Reading side-chain swaps in a minibinder against a bacteriocin immunity protein

The surface this binder covers on its target, a bacteriocin immunity protein from Desulfurococcus, is mostly helical, with hydrophobic side chains lying among charged and polar ones. The binder is an 87-residue minibinder that meets this surface with its first and third helices.

Target sequence: MSNILKMKQEIVRLIDESSEQAYKIAFYSNPDVSRILERLIAEWERNNQKGIPLDYATEEEVEVMYNIAVKISKTPPQALMSTYLSGIMPSSSGEKKKR

Starting binder sequence: SPDAAQLFFYLVYARAKRLSGKDPKRKAREFIRFAVRQAKLFFGEPDEEDARQNAVDFIAHLAALFFGGNEKEREALKAQVREEAAQ

Predicted complex (target, then binder):
Amino acid sequence: MSNILKMKQEIVRLIDESSEQAYKIAFYSNPDVSRILERLIAEWERNNQKGIPLDYATEEEVEVMYNIAVKISKTPPQALMSTYLSGIMPSSSGEKKKR
Amino acid sequence: SPDAAQLFFYLVYARAKRLSGKDPKRKAREFIRFAVRQAKLFFGEPDEEDARQNAVDFIAHLAALFFGGNEKEREALKAQVREEAAQ
């Protein structure tokens, strides 16, 4: 179905080609994306690395990753920083000391 | 290439996560050397300069995130990545 190809293209456009690096970090740290990509990479390796890992995704897997990519792309980067990127170890930000 | 980008970004993210933890100064140097080499391999063609710069910027953000502490350290790591990429 041509919609699957369009969804694959949109994942790449929204995430990998974006200059907003928070989108990539949020996407690739997502547990569902990470789990799917591990399976795709294993399948891609079994097929002698032909094409790209995304070529081996089922329609359901593409839809899951696409929905995550779209949600990330519509989220302000600052919100992603507080939810996905900085929630572990926020900066202490003692930026300027008078000394 | 765009077709290779997904593999690159995931591999570099996974390596940063695996290396994070103890001894962040040494692990940051190890990560930066690895990741910049991958960016040059994946995006090494003359017409891939924009993609390579995007990859380098991603590496800088990851280095700051996983190996930096305060803002000064995070900015120093970003500069270190850019210096490594320029070599």
């Amino acid at each position: 179905m041509s919609n699957i190809l369009k969804m694959k293209q949109e994942i790449v456009r929204l995430i990998d080609e974006s200059s907003e690096q928070a989108y990539k970090i949020a996407f690739y740290s997502n547990p569902d994306v990470s789990r799917i990509l591990e399976r795709l990479i294993a399948e891609w390796e079994r097929n002698n690395q032909k094409g790209i890992p995304l070529d081996y995704a089922t329609e359901e897997e593409v839809e899951v990753m696409y929905n995550i990519a779209v949600k990330i792309s519509k989220t302000p980067p600052q919100a992603l920083m507080s939810t996905y990127l900085s929630g572990i170890m926020p900066s202490s930000s003692g930026e300027k000391k008078k000394r | 290439s765009p077709d290779a980008a997904q593999l690159f970004f995931y591999l570099v993210y996974a390596r940063a996560k695996r290396l994070s933890g103890k001894d962040p100064k040494r692990k940051a140097r190890e990560f930066i050397r690895f990741a910049v080499r991958q960016a040059k391999l994946f995006f090494g063609e003359p017409d891939e300069e924009d993609a390579r710069q995007n990859a380098v910027d991603f590496i800088a953000h990851l280095a700051a995130l996983f190996f930096g502490g305060n803002e000064k350290e995070r900015e120093a790591l970003k500069a270190q990545v850019r210096e490594e990429a320029a070599q």

All structures and effects on binding here are computed rather than measured, so they may be mistaken. Each step makes one or two swaps in the incumbent, the best binder so far, and is judged against it.

1. Would swapping Asn54 to Tyr improve predicted binding? No, it is a large setback. From helix 3, Asn54 hydrogen-bonds to the target's Gln21 and Lys24 and to the backbone of its Asp16 and Ser18. With tyrosine, no reliable binding arrangement emerges. A bulky ring probably cannot fit where a compact amide both donates and accepts hydrogen bonds.

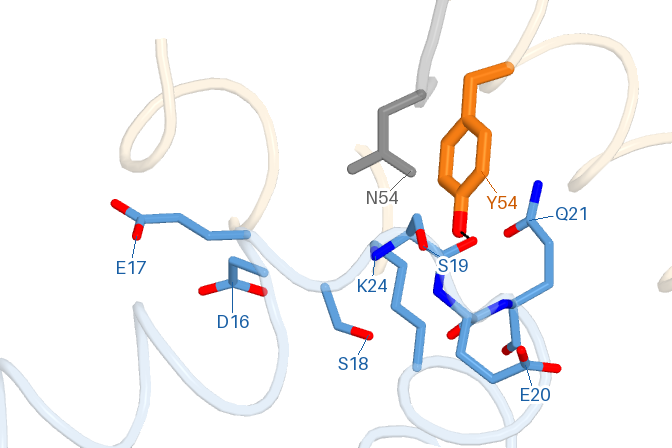
Asn54 to Tyr, with the old side chain gray, the new one orange and target residues blue, including Asp16, Ser18, Gln21 and Lys24. In every panel, a dashed line is a polar contact in that particular model; the text counts only contacts that most of the models share.

2. Do Phe9 to Met and Tyr13 to Arg together make a better or a worse binder? A far worse one, by prediction. On helix 1, Phe9 lies against the target's Asp16, Lys24 and Tyr28, and Tyr13 against its Tyr28 and Ser29. The variant cannot be placed with confidence. Losing both rings beside target Tyr28 may be the cause, but this step cannot divide the blame.

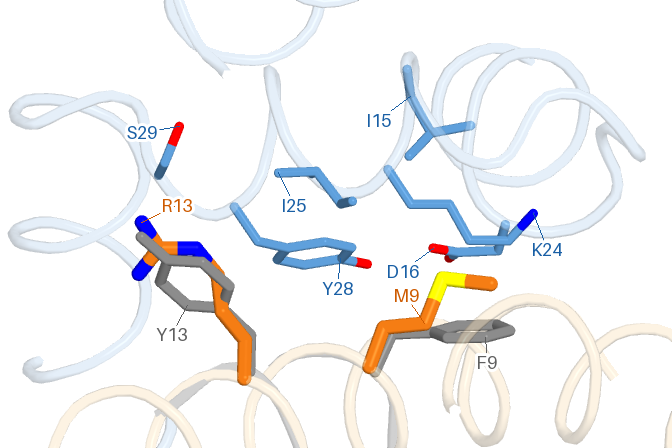
Phe9 to Met and Tyr13 to Arg, overlaid on the incumbent's pose, with target Asp16, Lys24, Tyr28 and Ser29.

3. Does pairing Tyr10 to Asn with Leu65 to Val reduce predicted binding? Yes, sharply. Tyr10 on helix 1 contacts the target's Tyr28, Ser34, Leu37, Glu38 and Ile41, while Leu65 on helix 3 meets its Ile25 and Leu85. Both replacements are smaller and plausibly leave hydrophobic surface uncovered, though the modelled complex is too uncertain to show it.

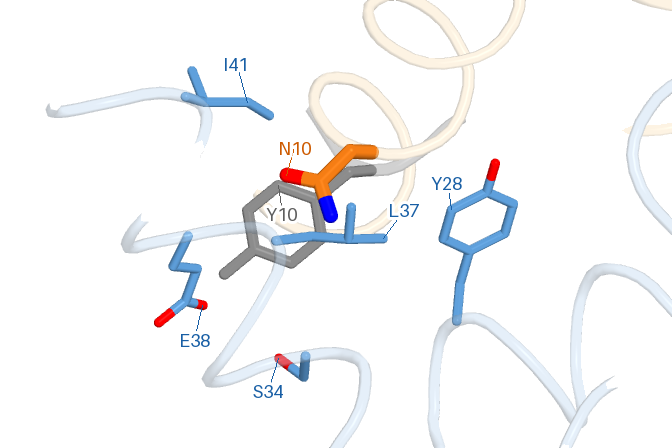
Tyr10 to Asn, with target Tyr28, Ser34, Leu37, Glu38 and Ile41.

4. Would trading the incumbent for a variant with Phe9 to Val and Phe58 to Leu improve our hit? No, the prediction is a severe setback. Phe58 on helix 3 rests on the target's Gln21, Lys24 and Ile25, sharing that lysine with the binder's Phe9. Smaller aliphatic groups may not cover what the rings do, and no dependable pose remains. Neither swap is tested alone.

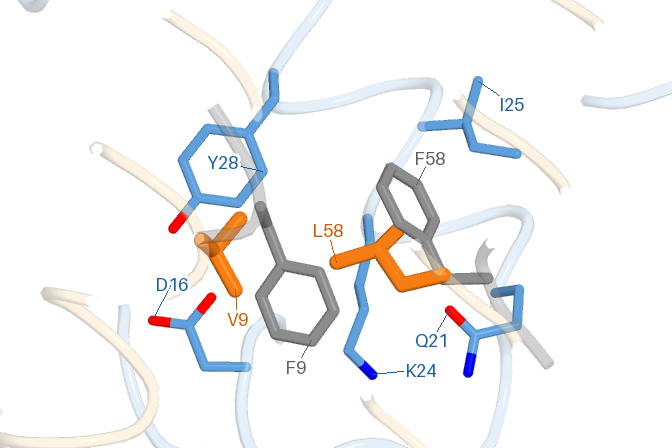
Phe9 to Val and Phe58 to Leu, with target Asp16, Gln21, Lys24, Ile25 and Tyr28.

5. Is the binder better or worse with Tyr10 to Phe and Ala14 to Lys? It is predicted to be far better. Phe10 keeps the tyrosine's packing partners but gives up its hydrogen bond to target Glu38. One helical turn along, Lys14 forms a salt bridge with that glutamate, where alanine has no lasting contact. The pose shifts, and binder Asp57 loses its hydrogen bond to target Gln21. A nonpolar ring for the hydrophobic patch and a positive charge for the acid seem well matched, though neither swap can claim the credit alone. Both carry forward in the new incumbent.

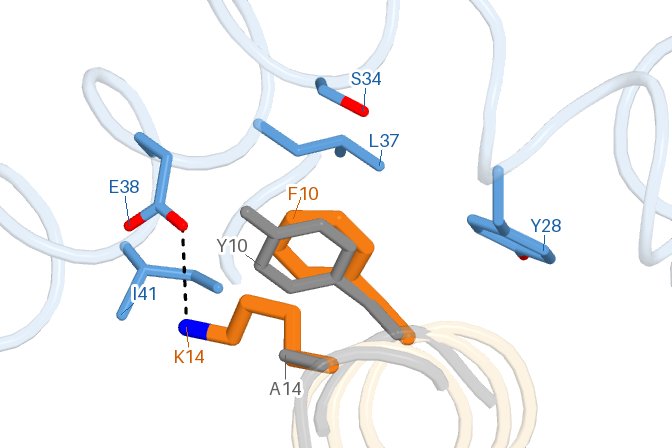
Tyr10 to Phe and Ala14 to Lys, with target Tyr28, Leu37, Glu38 and Ile41.

6. Does Phe10 to Ile weaken modelled binding? Yes, greatly. Isoleucine still reaches the target's Tyr28, Leu37 and Ile41, but no longer its Ser34 and Glu38. Being hydrophobic is apparently not enough here, since a short, branched side chain spans less of the patch than a flat ring.

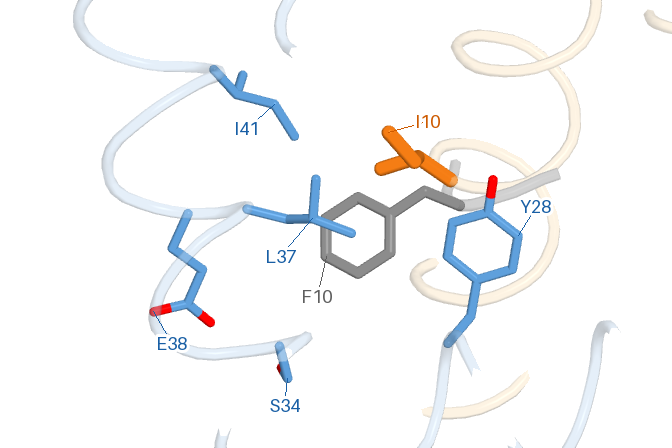
Phe10 to Ile, with target Tyr28, Ser34, Leu37, Glu38 and Ile41.

7. Would Phe9 to Leu improve on the incumbent? No, computed binding falls steeply. Leucine touches the same target residues, Asp16, Lys24 and Tyr28. Elsewhere, binder Asn54 loses its hydrogen bond to target Lys24, while binder Asp57 regains one to target Gln21. The ring may help position the lysine, but the contacts explain so large a loss only in part.

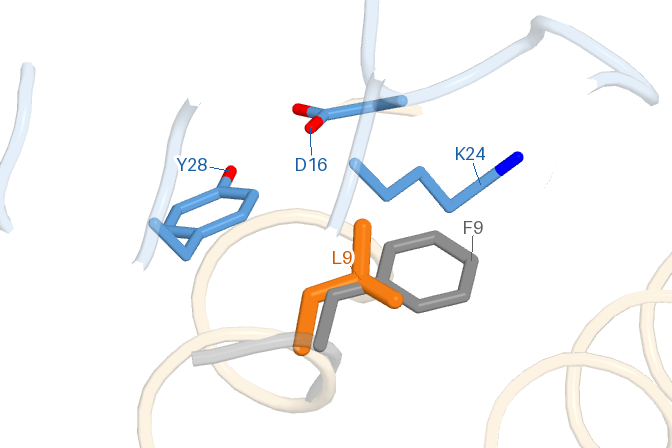
Phe9 to Leu, with target Asp16, Lys24 and Tyr28.

8. Does Leu62 to Met turn this into a better or a worse binder? A worse one, according to the prediction. Either side chain on helix 3 sits against target Ile25, and the variant restores the hydrogen bond from binder Asp57 to target Gln21. These contacts do not explain the decline, although methionine's greater flexibility could carry a cost.

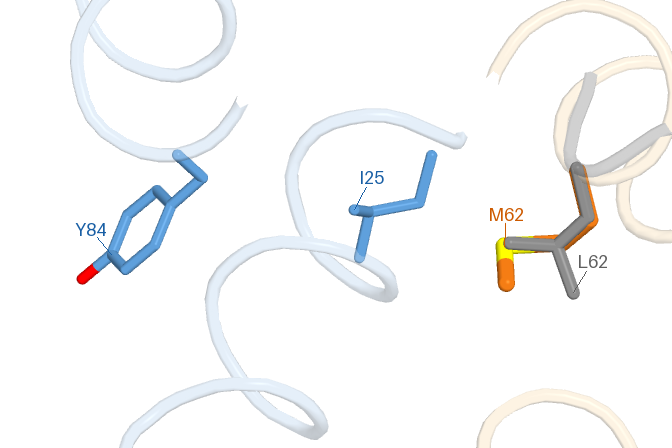
Leu62 to Met, with target Ile25 and Tyr84.

9. Is Phe58 to Arg expected to reduce binding? Yes, by a wide margin. The phenyl ring lies over the target's Gln21, Lys24 and Ile25, whereas the arginine variant finds no convincing placement. A positive charge probably sits poorly between a lysine and a nonpolar isoleucine.

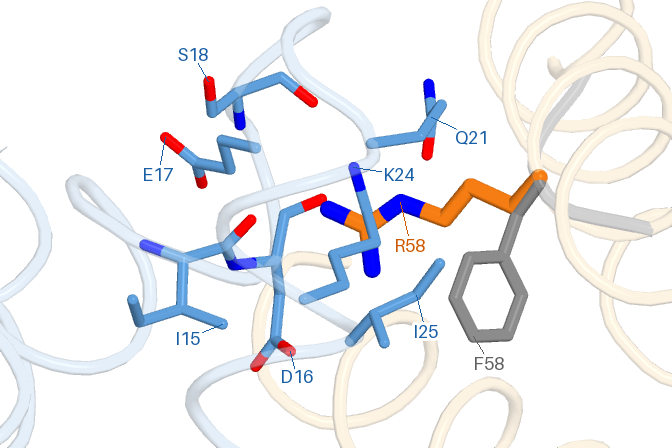
Phe58 to Arg, overlaid on the incumbent's pose, with target Gln21, Lys24 and Ile25.

10. Would adopting Phe34 to Tyr improve our hit? Yes, it is a predicted improvement. This binder position is on helix 2, and neither residue keeps steady contact with the target, so the interface offers no explanation. An effect on the binder's own fold is possible. Tyr34 joins Phe10 and Lys14 in the incumbent.

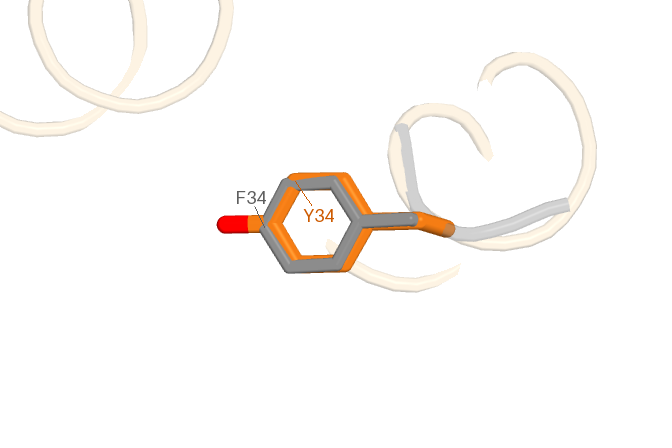
Phe34 to Tyr, with no target residue near enough to be drawn.

11. Does Phe9 to Tyr make the binder better or worse? Neither; predicted binding stays comparable. Tyrosine covers the target's Asp16, Lys24 and Tyr28 as phenylalanine does, suggesting that the ring matters and the hydroxyl is merely tolerated. The hydrogen bond from binder Asp57 to target Gln21 returns, again without a net gain. The incumbent keeps Phe9.

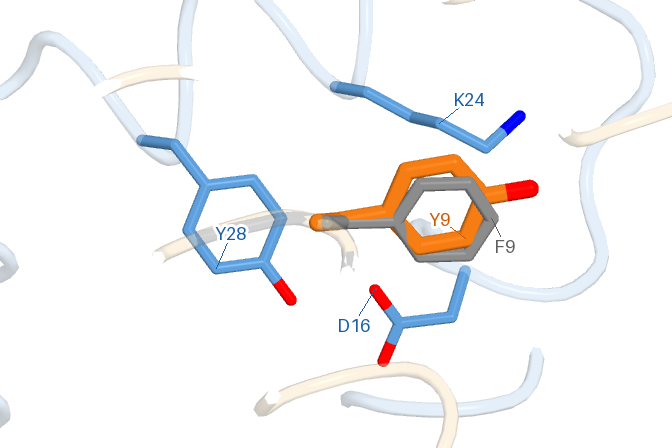
Phe9 to Tyr, with target Asp16, Lys24 and Tyr28.

12. Does Tyr13 to Arg on its own reduce computed binding? Yes, heavily. Arginine stays against the target's Tyr28 and Ser29 and even adds a hydrogen bond to the serine. Binder Phe58 picks up contact with target Ile25, which it lacks in the current incumbent, but binder Asn54 loses its bond to the backbone of target Ser18. The gains seemingly cannot replace aromatic packing against target Tyr28.

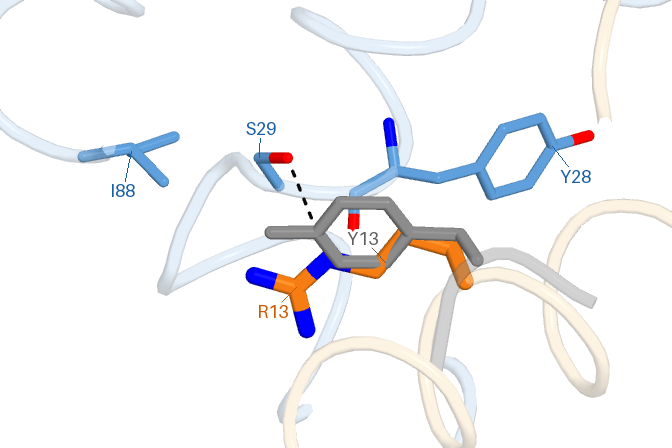
Tyr13 to Arg, with target Tyr28, Ser29 and Ile88.

13. Would a variant with Asn54 to Thr be an advance on the incumbent? No, it is a major predicted setback. Threonine only grazes the target's Gln21 and Lys24, and the asparagine's hydrogen bonds are gone. The binder shifts, with its Gln6 bonding to target Asp16 and its Phe58 trading target Gln21 for Ile25. Although polar, threonine likely lacks the reach and geometry of the amide.

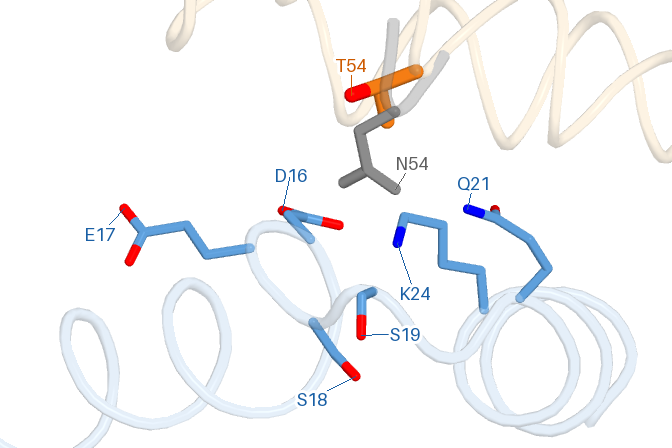
Asn54 to Thr, with target Asp16, Ser18, Gln21 and Lys24.

14. Does Phe58 to Trp give a better or a worse binder? A much worse one, as modelled. Tryptophan meets the target's Lys24 and Ile25 but leaves its Gln21. Neighboring binder Asn54 loses its hydrogen bonds to target Ser18, Gln21 and Lys24, and new contact between binder Gln6 and target Asp16 does not compensate. The larger ring appears to disturb the polar network beside it.

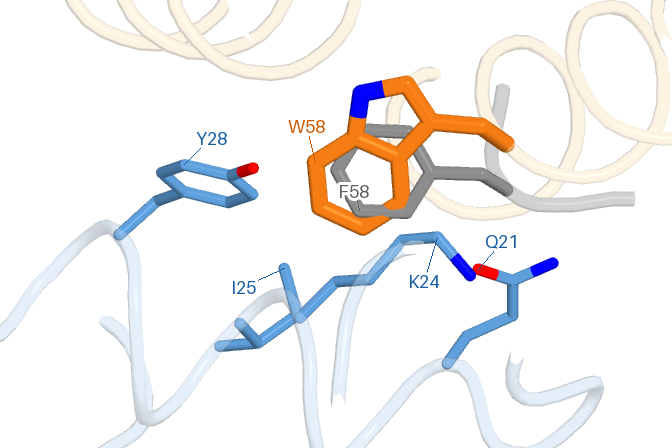
Phe58 to Trp, with target Gln21, Lys24, Ile25 and Tyr28.

15. Does Phe9 to Thr lower predicted affinity? Yes, it lowers it. Threonine retains the target's Asp16, Lys24 and Tyr28, but contacts change along helix 1. Binder Ala5 and Gln6 gain target Asp16, and Gln6 also reaches target Val12. Meanwhile binder Gln6, Leu7 and Phe10 lose target Tyr28, Ile41 and Ser34, respectively. A ring again seems preferred, yet threonine costs less than leucine does in step 7, so size alone cannot be the rule.

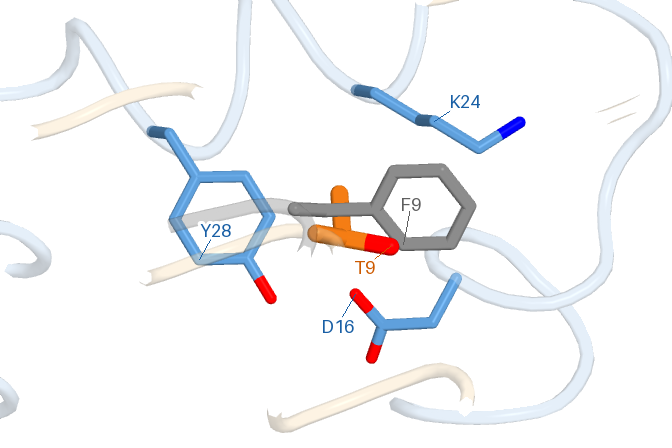
Phe9 to Thr, with target Asp16, Lys24 and Tyr28.

16. Would Pro2 to Gln together with Phe66 to Tyr improve our hit? No, the predicted change is lateral. At the start of helix 1, Gln2 just brushes the target's Val12 and Glu17, where proline makes no persistent contact. On helix 3, either ring at position 66 leans on target Ile88, while binder Leu65 loses target Ile25 in the variant. The effects may be small or may cancel, and neither swap is kept.

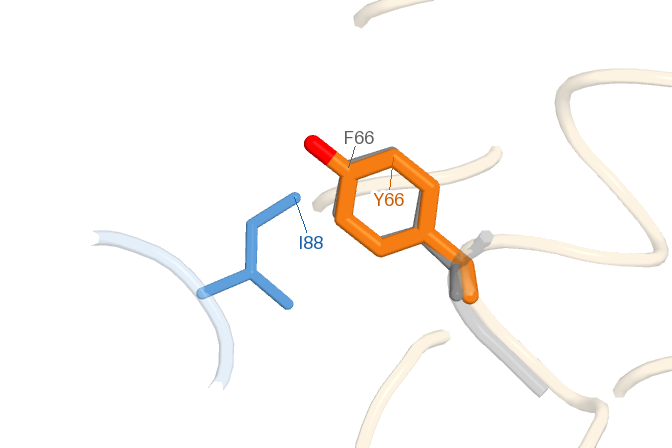
Phe66 to Tyr, with target Ile88.

17. Is the binder better or worse after Leu65 to Tyr? Worse, in the computed ranking. In the incumbent, leucine nestles against the target's Ile25 and Tyr84. Tyrosine keeps the former but exchanges the latter for target Met81 and Ile88. The longer, more polar side chain perhaps fits this hydrophobic spot less closely.

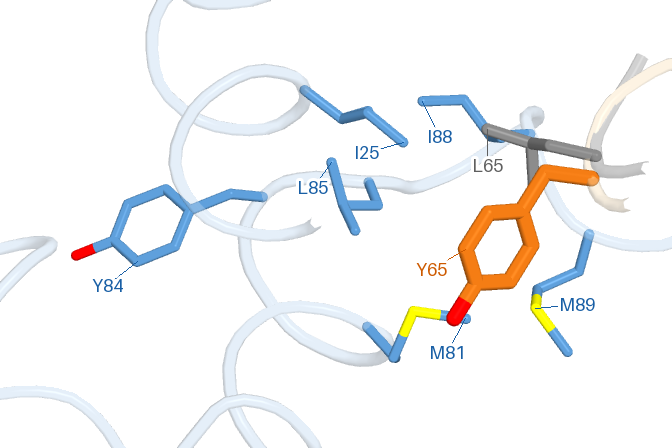
Leu65 to Tyr, with target Ile25, Met81, Tyr84 and Ile88.

18. Does Gly68 to Ala reduce binding? No, binding is predicted to hold. The position lies in a binder loop, and neither residue consistently touches the target, so an added methyl group presumably has little to act on. The incumbent keeps its glycine.

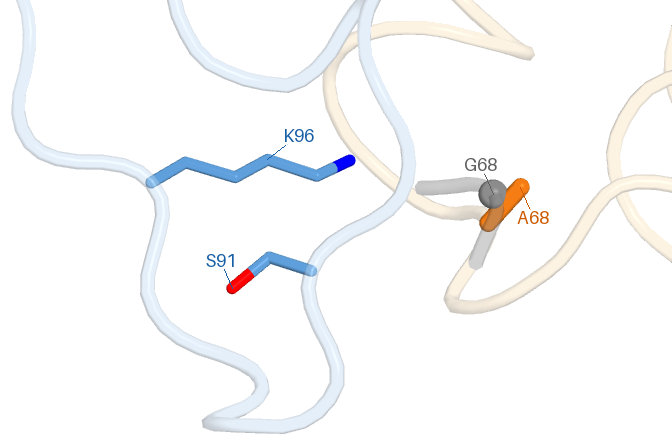
Gly68 to Ala, with target Ser91 and Lys96.

19. Would replacing the incumbent with a variant carrying Asn54 to Asp and His61 to Thr help? No, it is a predicted setback. Asp54 keeps a hydrogen bond to target Gln21 and forms a salt bridge with target Lys24, but loses the backbone bonds to target Asp16 and Ser18, probably because a carboxylate has no hydrogen to donate. Further along helix 3, Thr61 contacts the target's Gln21 and Ile25 as histidine does, while binder Phe58 slips off that glutamine. The lost backbone bonds are a plausible cause, but the swaps are not tested separately.

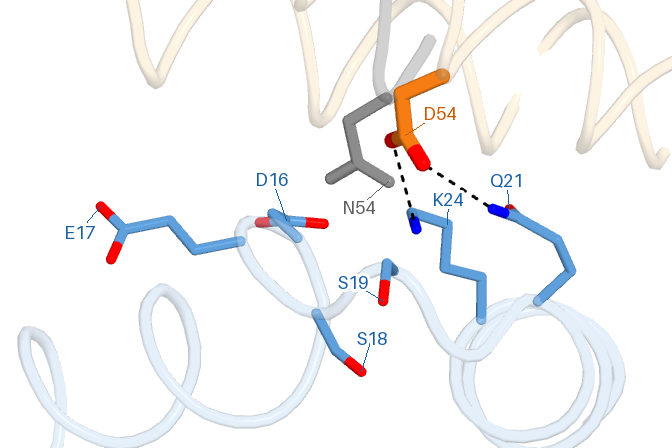
Asn54 to Asp, with target Asp16, Ser18, Gln21 and Lys24.

The best design overall is the incumbent from step 10, carrying Tyr10 to Phe, Ala14 to Lys and Phe34 to Tyr. It is predicted to bind far better than the start, and its interface is modelled with confidence.

Final binder sequence: SPDAAQLFFFLVYKRAKRLSGKDPKRKAREFIRYAVRQAKLFFGEPDEEDARQNAVDFIAHLAALFFGGNEKEREALKAQVREEAAQ

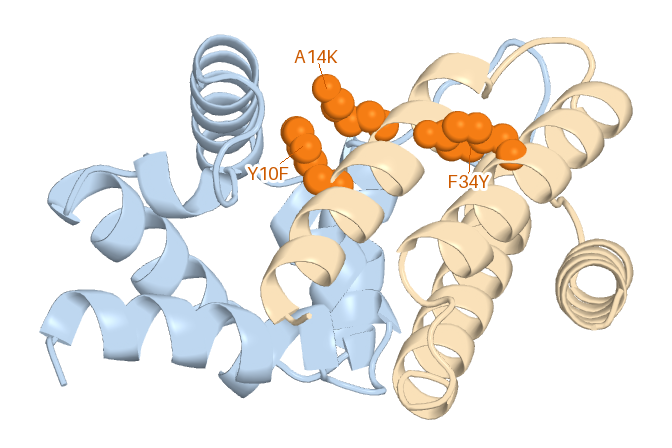
The whole final complex, with the target pale blue, the binder pale orange and the side chains that differ from the start as orange spheres.

Against this target, the predictions favor aromatic side chains on binder helix 1 gathered around target Tyr28: Phe or Tyr at position 9, Phe at 10 and Tyr at 13. Binder Phe10 is favored in combination with Lys14, which pairs with target Glu38. On helix 3 they favor Asn54, whose amide bonds to both backbone and side chains of the target, with Phe58 beside it and leucines at 62 and 65 against target Ile25. Away from the interface, binder Tyr34 is preferred for reasons the contacts do not reveal.

The predictions disfavor replacing the helix 1 rings with nonaromatic side chains, putting a charge or a larger ring at position 58, and exchanging the leucines for Met at 62 or Tyr at 65. They also count against disturbing the hydrogen bonds of binder Asn54, even when a new polar contact appears elsewhere.